The starting design was a nanobody (VHH) modelled against Protein yippee-like from Lipomyces.

Target sequence: MYQSDIAAYRCRCAQFILAITPPISNLPHRDPSICGVPSIVIPRNDGRCVFIINADRDRKPTNLRRKDGNDERWFMYHCPRCNLAVAYDTADKEAAYTYILESALLRMDVD

Starting nanobody: QVQLVESGGGLVQAGGSLRLSCAASGSISDAGQLGWYRQAPGKQRELVAAILGGTTIIYADSVKGRFTLSRDNAKNTVYLQMNSLKPEDTAVYYCNVLLRDVYWGQGTQVTVSS

Predicted structure:
């Protein structure tokens, strides 16, 4: 018996942003010692996650100064309705991961 | 509901400085995101600088080294210090705060003449 549950998430402004299996509650958080911004890790291309993200991805990076003094480049995703930052990649092409800014999203099917 | 009021915009010569302020009508200490976006005529609104996760500050590449984002939680105010201004910085600047809901200010015009 095959069961596939798709979890859906919306921006705080109500715009649909993410459909994913498994739910982001089942995915790991980015190591806070590396990045102090709470981020859910979506692994791309490993067969465990299938997702669609409805957000505008910046073509140019935004710089993050980490607490350890190192710079990191983020390619931000923005809500297409209100432009709130909702996710980021740390690589321009062939990113191994996409990171979700969990505080920007609400799960749609948990009301 | 939280209201955001921007101030500090205006006309300035290239190379000059401005300091933008965004006063919130309620506490911003628990904000998941807070900072500044800008929109030039005919362009999409873009992120300028933001504090994420309470302590991590990010900057657009175009403003890194020239702009400094800060906040004063006691005054419920977010600041953007803008130095070495260029004509390309001309835009309406909007304050943004993410609490339970997302809030935007009305915008303040910054015009940098050459």
């Amino acid at each position: 018996m095959y069961q596939s549950d798709i979890a859906a998430y919306r921006c705080r402004c109500a715009q649909f942003i993410l459909a994913i299996t498994p739910p982001i509650s089942n995915l790991p958080h980015r190591d806070p010692s590396i990045c102090g911004v709470p981020s859910i890790v979506i692994p791309r291309n490993d067969g465990r996650c299938v997702f669609i993200i409805n957000a505008d991805r910046d073509r140019k990076p935004t710089n993050l100064r980490r607490k350890d003094g190192n710079d990191e480049r983020w390619f931000m995703y923005h809500c297409p309705r209100c432009n709130l930052a909702v996710a980021y990649d740390t690589a321009d092409k062939e990113a191994a991961y996409t990171y979700i800014l969990e505080s920007a999203l609400l799960r749609m099917d948990v009301d | 509901q939280v209201q955001l009021v921007e101030s500090g915009g205006g006309l300035v010569q290239a190379g000059g400085s401005l300091r933008l302020s965004c006063a919130a009508s309620g506490s911003i200490s628990d904000a998941g995101q807070l900072g500044w976006y800008r929109q030039a005529p005919g362009k999409q609104r873009e992120l300028v600088a933001a504090i994420l996760g309470g302590t991590t500050i990010i900057y657009a590449d175009s403003v890194k080294g020239r702009f400094t984002l800060s906040r004063d939680n006691a005054k419920n105010t977010v600041y953007l210090q803008m130095n070495s201004l260029k004509p390309e910085d001309t835009a309406v600047y909007y304050c943004n705060v993410l609490l339970r809901d997302v809030y935007w200010g009305q915008g303040t015009q910054v015009t940098v003449s050459s």

Residues are numbered sequentially along each chain, without an antibody scheme. In the binder's CDR2, L52 and I58 lay against target W74, and the backbone of Y59 paired with that of target N63. Q33 in CDR1 hydrogen-bonded to the backbone of target A85, while L98 in CDR3 rested on target R12, L84 and A104. The framework also took part, with Y37 against target H78 and K64 in a salt bridge with target D71.

All structures and outcomes here were computed, not measured. Each variant was made from the running best and compared with it.

## Variant 1: Y59E

Binder Y59 met target N63 only through its backbone. Y59E gave a predicted gain and became the running best. The backbone bond was unchanged, so the benefit may have come from longer-range attraction between glutamate and basic target residues such as R65.

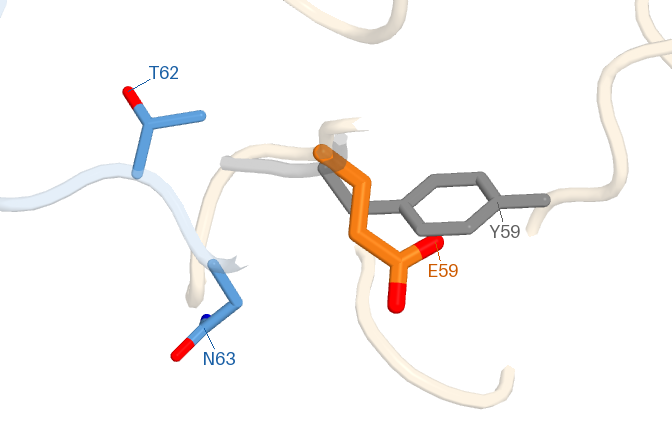
Y59E beside target T62 and N63, with the old side chain gray, the new one orange and target residues blue. Each close-up shows one of several predicted models, with close polar atoms joined by dashes; the description keeps to bonds found in a majority of the models.

## Variant 2: E59V and L99F

E59V replaced the glutamate paired with target N63, and L99F altered a CDR3 residue with no lasting contact. The variant scored below the running best. V59 kept the backbone bond and F99 grazed target R12, but binder V102 lost target C13. Either mutation could have been responsible.

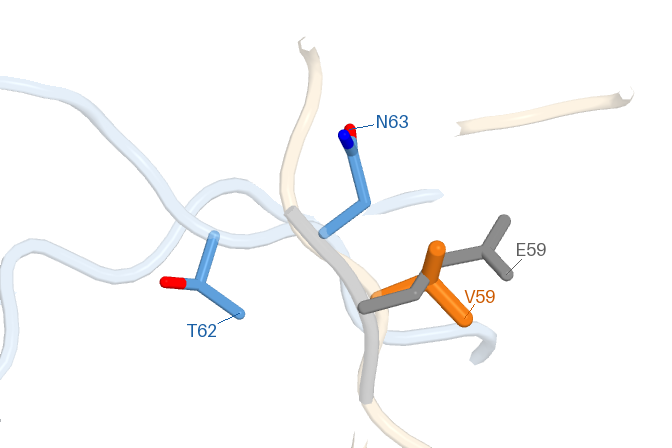
E59V beside target T62 and N63.

## Variant 3: N96E

In CDR3, N96 brushed target L84. N96E scored about level and was not kept. Glutamate lay more fully against L84, but a charged group may gain little beside a hydrophobic one.

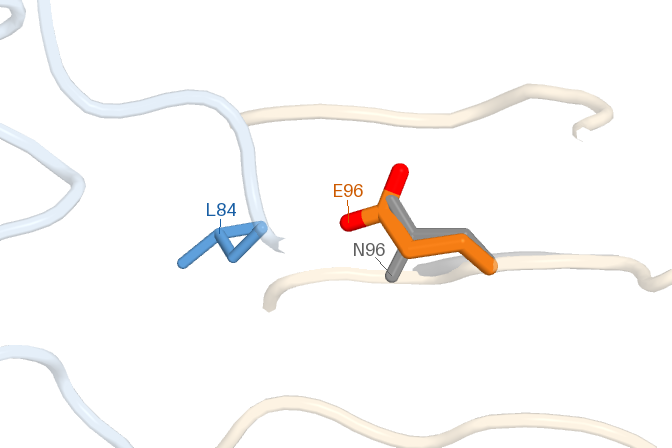
N96E next to target L84.

## Variant 4: E59R

E59R reversed the charge of the residue paired with target N63. This variant was expected to be a weaker binder. The backbone bond survived, which suggested that the surroundings preferred negative charge to positive.

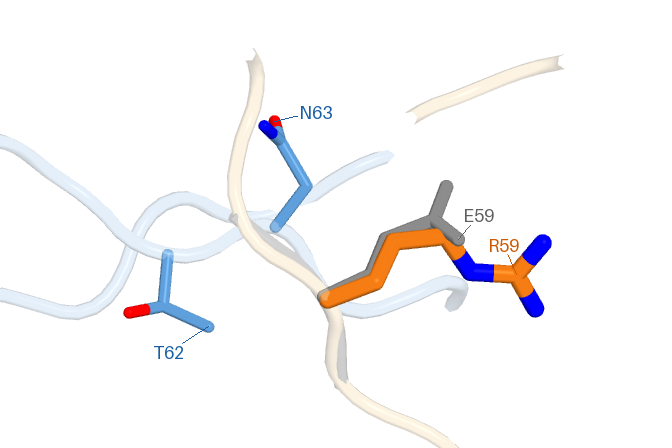
E59R with target T62 and N63.

## Variant 5: R100K

R100 in CDR3 made a backbone hydrogen bond to target R12. R100K brought no clear predicted change and was set aside. Lysine preserved both the bond and the positive charge.

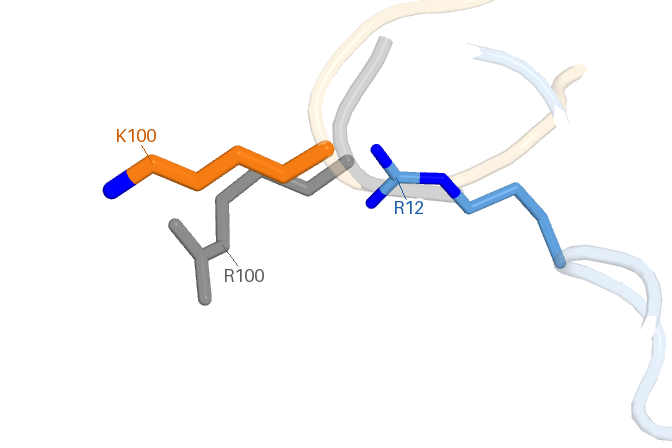
R100K near target R12.

## Variant 6: Q33F

Binder Q33 leaned on target L84 and hydrogen-bonded to the backbone of target A85. With Q33F, the nanobody was far less likely to bind, by the model. It could no longer be placed reliably on the target. Phenylalanine cannot supply glutamine's side-chain hydrogen bond, and its ring may also have been too bulky.

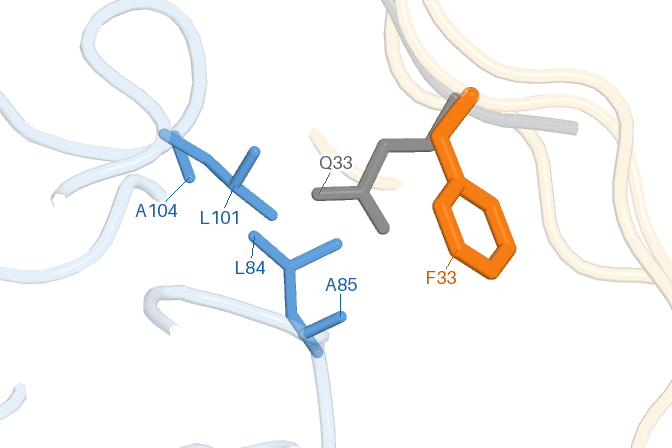
Q33F among target L84, A85, L101 and A104.

## Variant 7: T56S

T56 in CDR2 sat against target V37 and L64. T56S was superior by the score and was carried forward. Serine only skimmed those residues and target G36. Binder I58 traded target T62 for N63, and binder Y37 lost its bond to the backbone of target N83. Removing threonine's methyl group perhaps let the loop settle more comfortably.

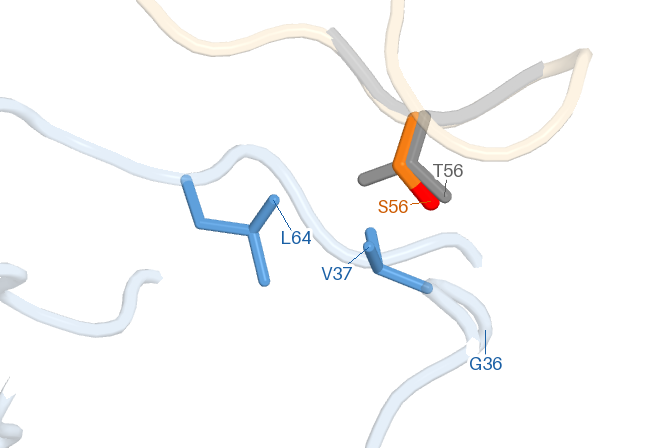
T56S with target G36, V37 and L64.

## Variant 8: G32H and E59W

G32H added a side chain at a CDR1 position without steady contact, while E59W changed the residue paired with target N63. Together they scored above the running best and replaced it. H32 reached target S103, and W59 kept the backbone bond while spreading over target N63, L64, R65 and D71. Binder Y37 bonded to the backbone of target A85, and binder R45 met target N83. Both rings probably helped by covering more surface, though their shares were not separated.

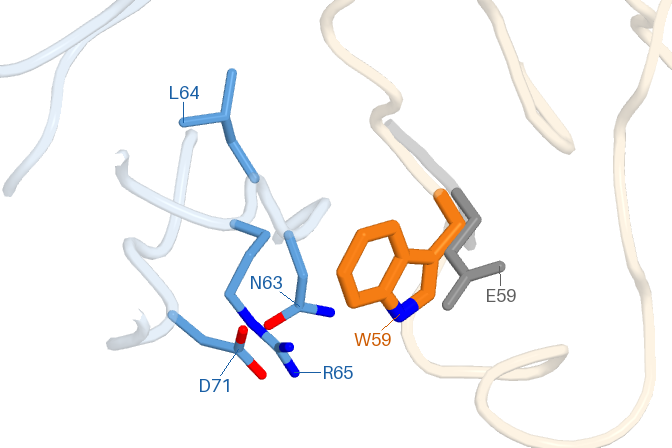
E59W against target N63, L64, R65 and D71.

## Variant 9: R100E

R100E reversed the charge at the position bonded to target R12. The variant was about as likely to bind, by the model, and R100 stayed. The backbone bond persisted, and no salt bridge with R12 appeared.

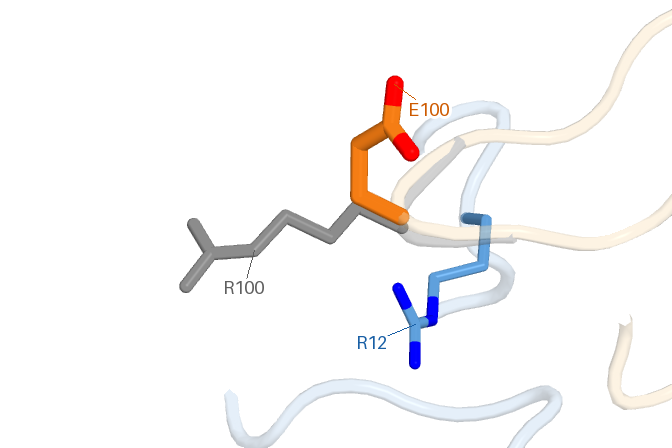
R100E beside target R12.

## Variant 10: G53S and R100Y

G53S changed a CDR2 glycine lightly touching target G36 and P38, and R100Y changed the partner of target R12. The pair scored about even with the running best and was not adopted. S53 settled against P38, while Y100 offered only the same backbone bond.

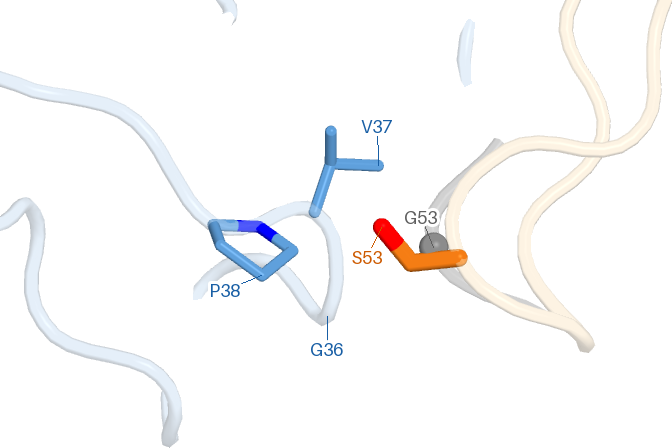
G53S near target G36, V37 and P38.

## Variant 11: G53D

G53D put an acid in place of the glycine skimming target G36 and P38. There was no clear predicted gain or loss, so glycine remained. D53 rested on P38 and binder I58 regained target T62, a reminder that added contact need not improve a design.

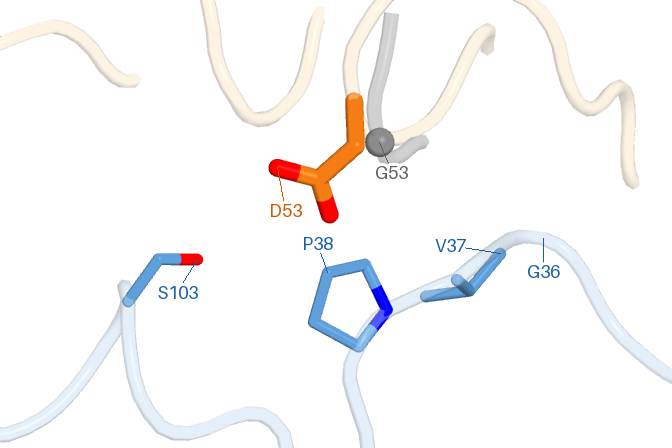
G53D with target G36, V37, P38 and S103.

## Variant 12: W59Y

Binder W59 covered target N63, L64, R65 and D71, and W59Y restored the original tyrosine. The variant was inferior by the score. Y59 kept only the backbone bond, although binder K64 now touched target N63. Because H32 was still present, this reversion isolated a contribution from tryptophan, probably the reach of its larger ring system.

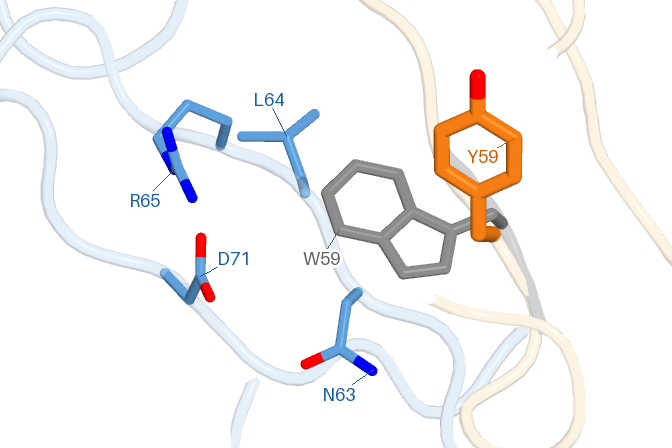
W59Y beside target N63, L64, R65 and D71.

## Variant 13: W59Q and V102T

W59Q removed the ring from the same patch, and V102T altered a CDR3 valine lying on target R12 and C13. The result was a predicted loss. Q59 retained just the backbone bond, and T102 made only glancing contact with target R12 and L84. Losing tryptophan was a plausible cause, though the more polar threonine may have added to it.

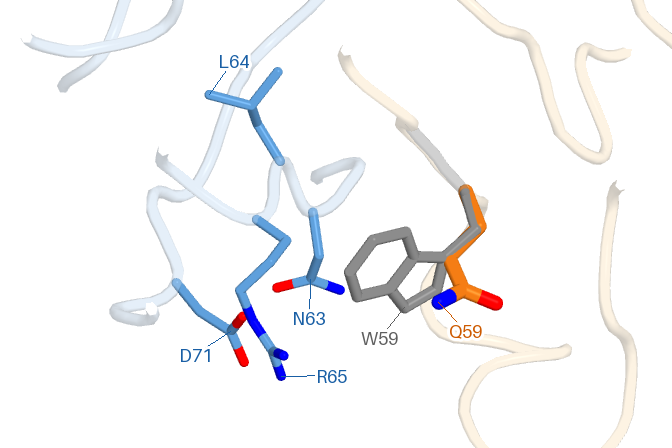
W59Q with target N63, L64, R65 and D71.

## Variant 14: G53M and L98T

G53M enlarged the glycine near target G36 and P38, while L98T shortened the leucine touching target R12, L84 and A104. This variant was expected to be a weaker binder. M53 reached target P38 and S103, but T98 held only L84. Binder H32 gained a hydrogen bond to target R12, while binder Y37 and R45 lost their links to target A85 and N83. Since other mutations at 53 had been tolerated, L98T was the likelier cause.

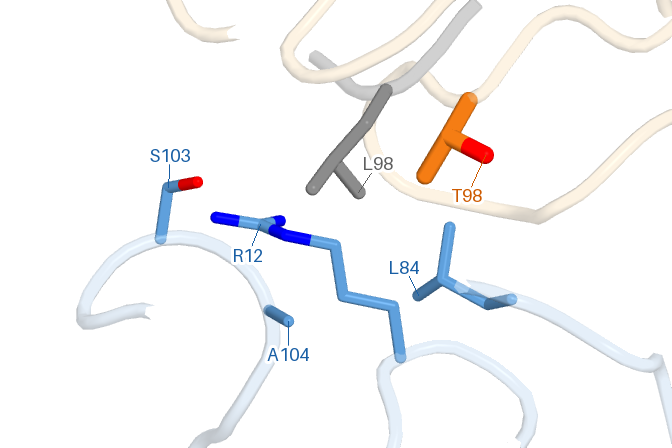
L98T among target R12, L84, S103 and A104.

## Variant 15: R100M

R100M removed the charge from the residue bonded to target R12. It scored about the same and was not retained. The backbone bond again survived, suggesting that the side chain at 100 mattered little.

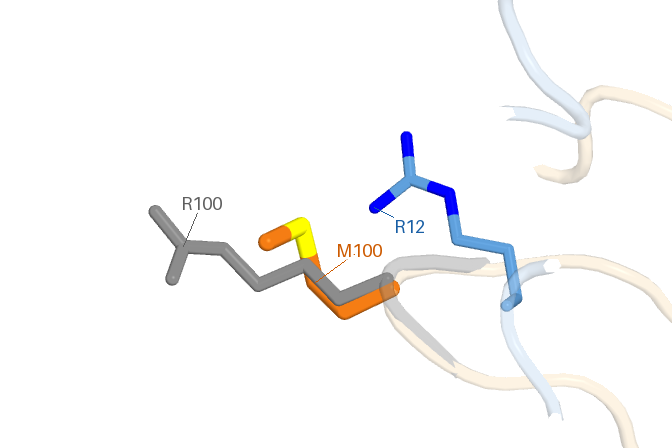
R100M next to target R12.

## Variant 16: L52V and I58L

Binder L52 touched target V37 and W74, and binder I58 touched target N63, L64, W74 and M76. Combining L52V with I58L made the design less likely to bind, by the model. V52 no longer reached W74, L58 lost N63, and binder Y37 lost its bond to target A85. Valine may have been too short, but neither mutation was tried alone.

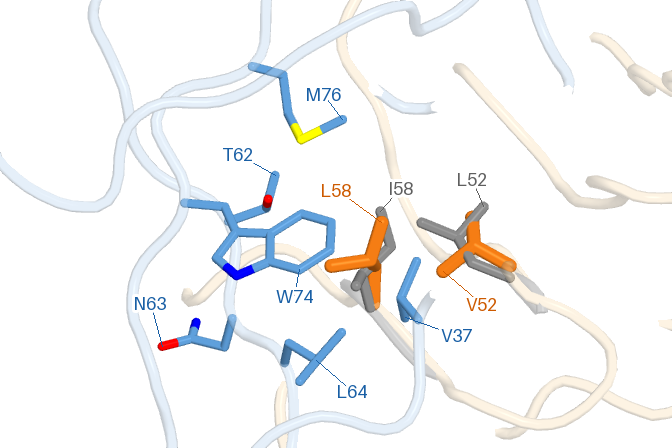
L52V and I58L with target V37, T62, N63, L64, W74 and M76.

## Variant 17: I58E

I58E placed an acid where isoleucine had rested on target N63, L64, W74 and M76. The predicted loss was large. The nanobody adopted a different pose, with E58 forming a salt bridge to target K67. Burying a charge in the original, mostly hydrophobic patch was probably too costly.

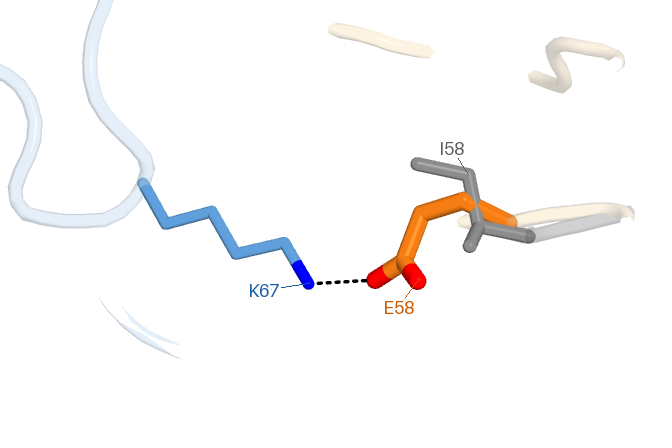
I58E and target K67, with the old binder laid onto the new pose.

## Variant 18: L98K

L98K introduced a positive charge where leucine met target R12, L84 and A104. The variant scored far below the running best. K98 kept only L84, and binder H32, Y37 and R45 lost contacts, although Q33 and V102 gained some. Lysine was likely a poor match for nonpolar surface beside an arginine.

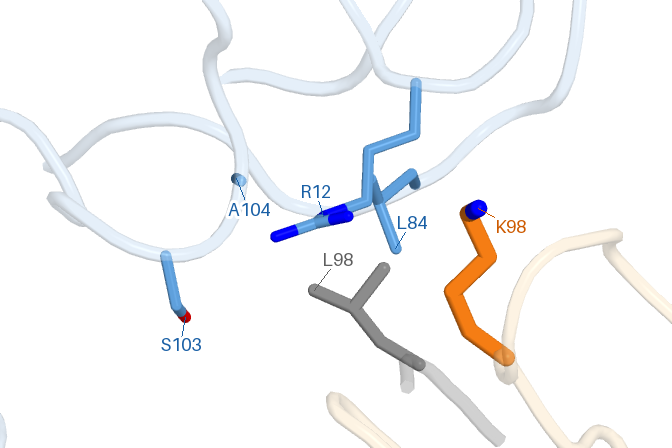
L98K with target R12, L84, S103 and A104.

## Variant 19: S56G and I58L

S56G removed the side chain grazing target G36, V37 and L64, and I58L reshaped the one on target N63, L64, W74 and M76. The variant was expected to be a stronger binder and became the running best. G56 lightly touched target C35, V37 and L64, while L58 kept L64 and W74. New backbone hydrogen bonds joined binder I57 to target R65 and binder W59 to target N63, although binder Y37 lost its bond to target A85 and binder V102 left target C13. Glycine's flexibility may have allowed closer backbone pairing, but its effect was not separated from leucine's.

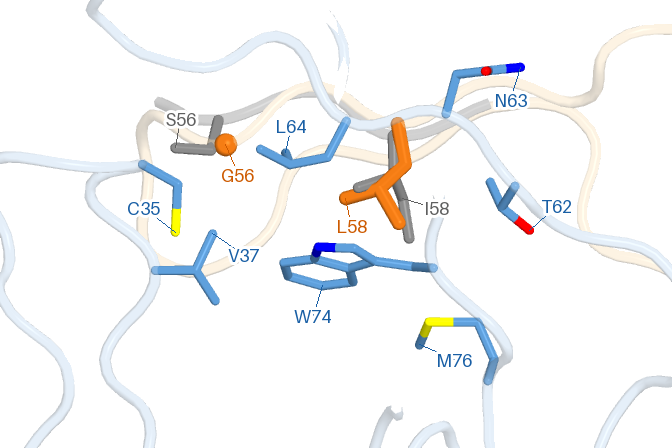
S56G and I58L with target C35, V37, T62, N63, L64, W74 and M76.

## The final design and what the target favored

Variant 19 was the best overall. It carried G32H, T56G, I58L and Y59W relative to the starting design and scored far above it, with a confidently predicted interface.

Final nanobody: QVQLVESGGGLVQAGGSLRLSCAASGSISDAHQLGWYRQAPGKQRELVAAILGGTGILWADSVKGRFTLSRDNAKNTVYLQMNSLKPEDTAVYYCNVLLRDVYWGQGTQVTVSS

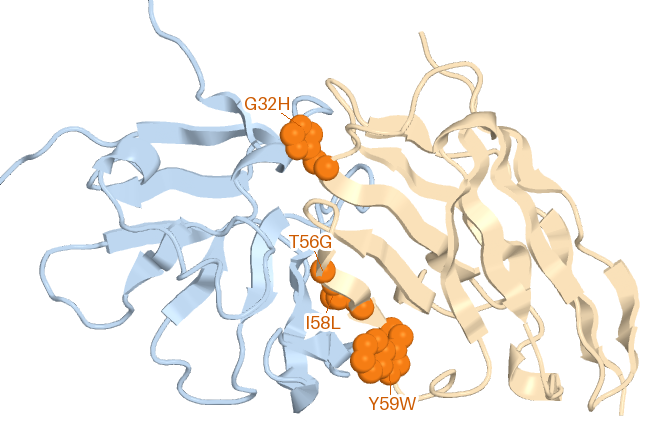
The final complex, with the target pale blue, the binder pale orange and side chains that differ from the start as orange spheres.

The predictions favored a CDR2 whose backbone paired with target N63 and R65, with tryptophan at binder position 59 covering those residues, L64 and D71. They also favored a small residue at 56 and hydrophobic side chains at 52 and 58 long enough to reach target W74.

Elsewhere, they favored glutamine at binder position 33 for its bond to the backbone of target A85, and leucine at 98 against target R12, L84 and A104. Binder H32 on target S103 belonged to the best design but was never assessed alone. The framework salt bridges, from binder D61 to target R73 and binder K64 to target D71, were likewise untested.

Binder position 100 accepted varied side chains, and the mutations tried at 53 and 96 offered no predicted benefit. The changes to avoid, by the model, were a bulky aromatic at 33, an acid at 58, a base at 98 and a smaller replacement for W59.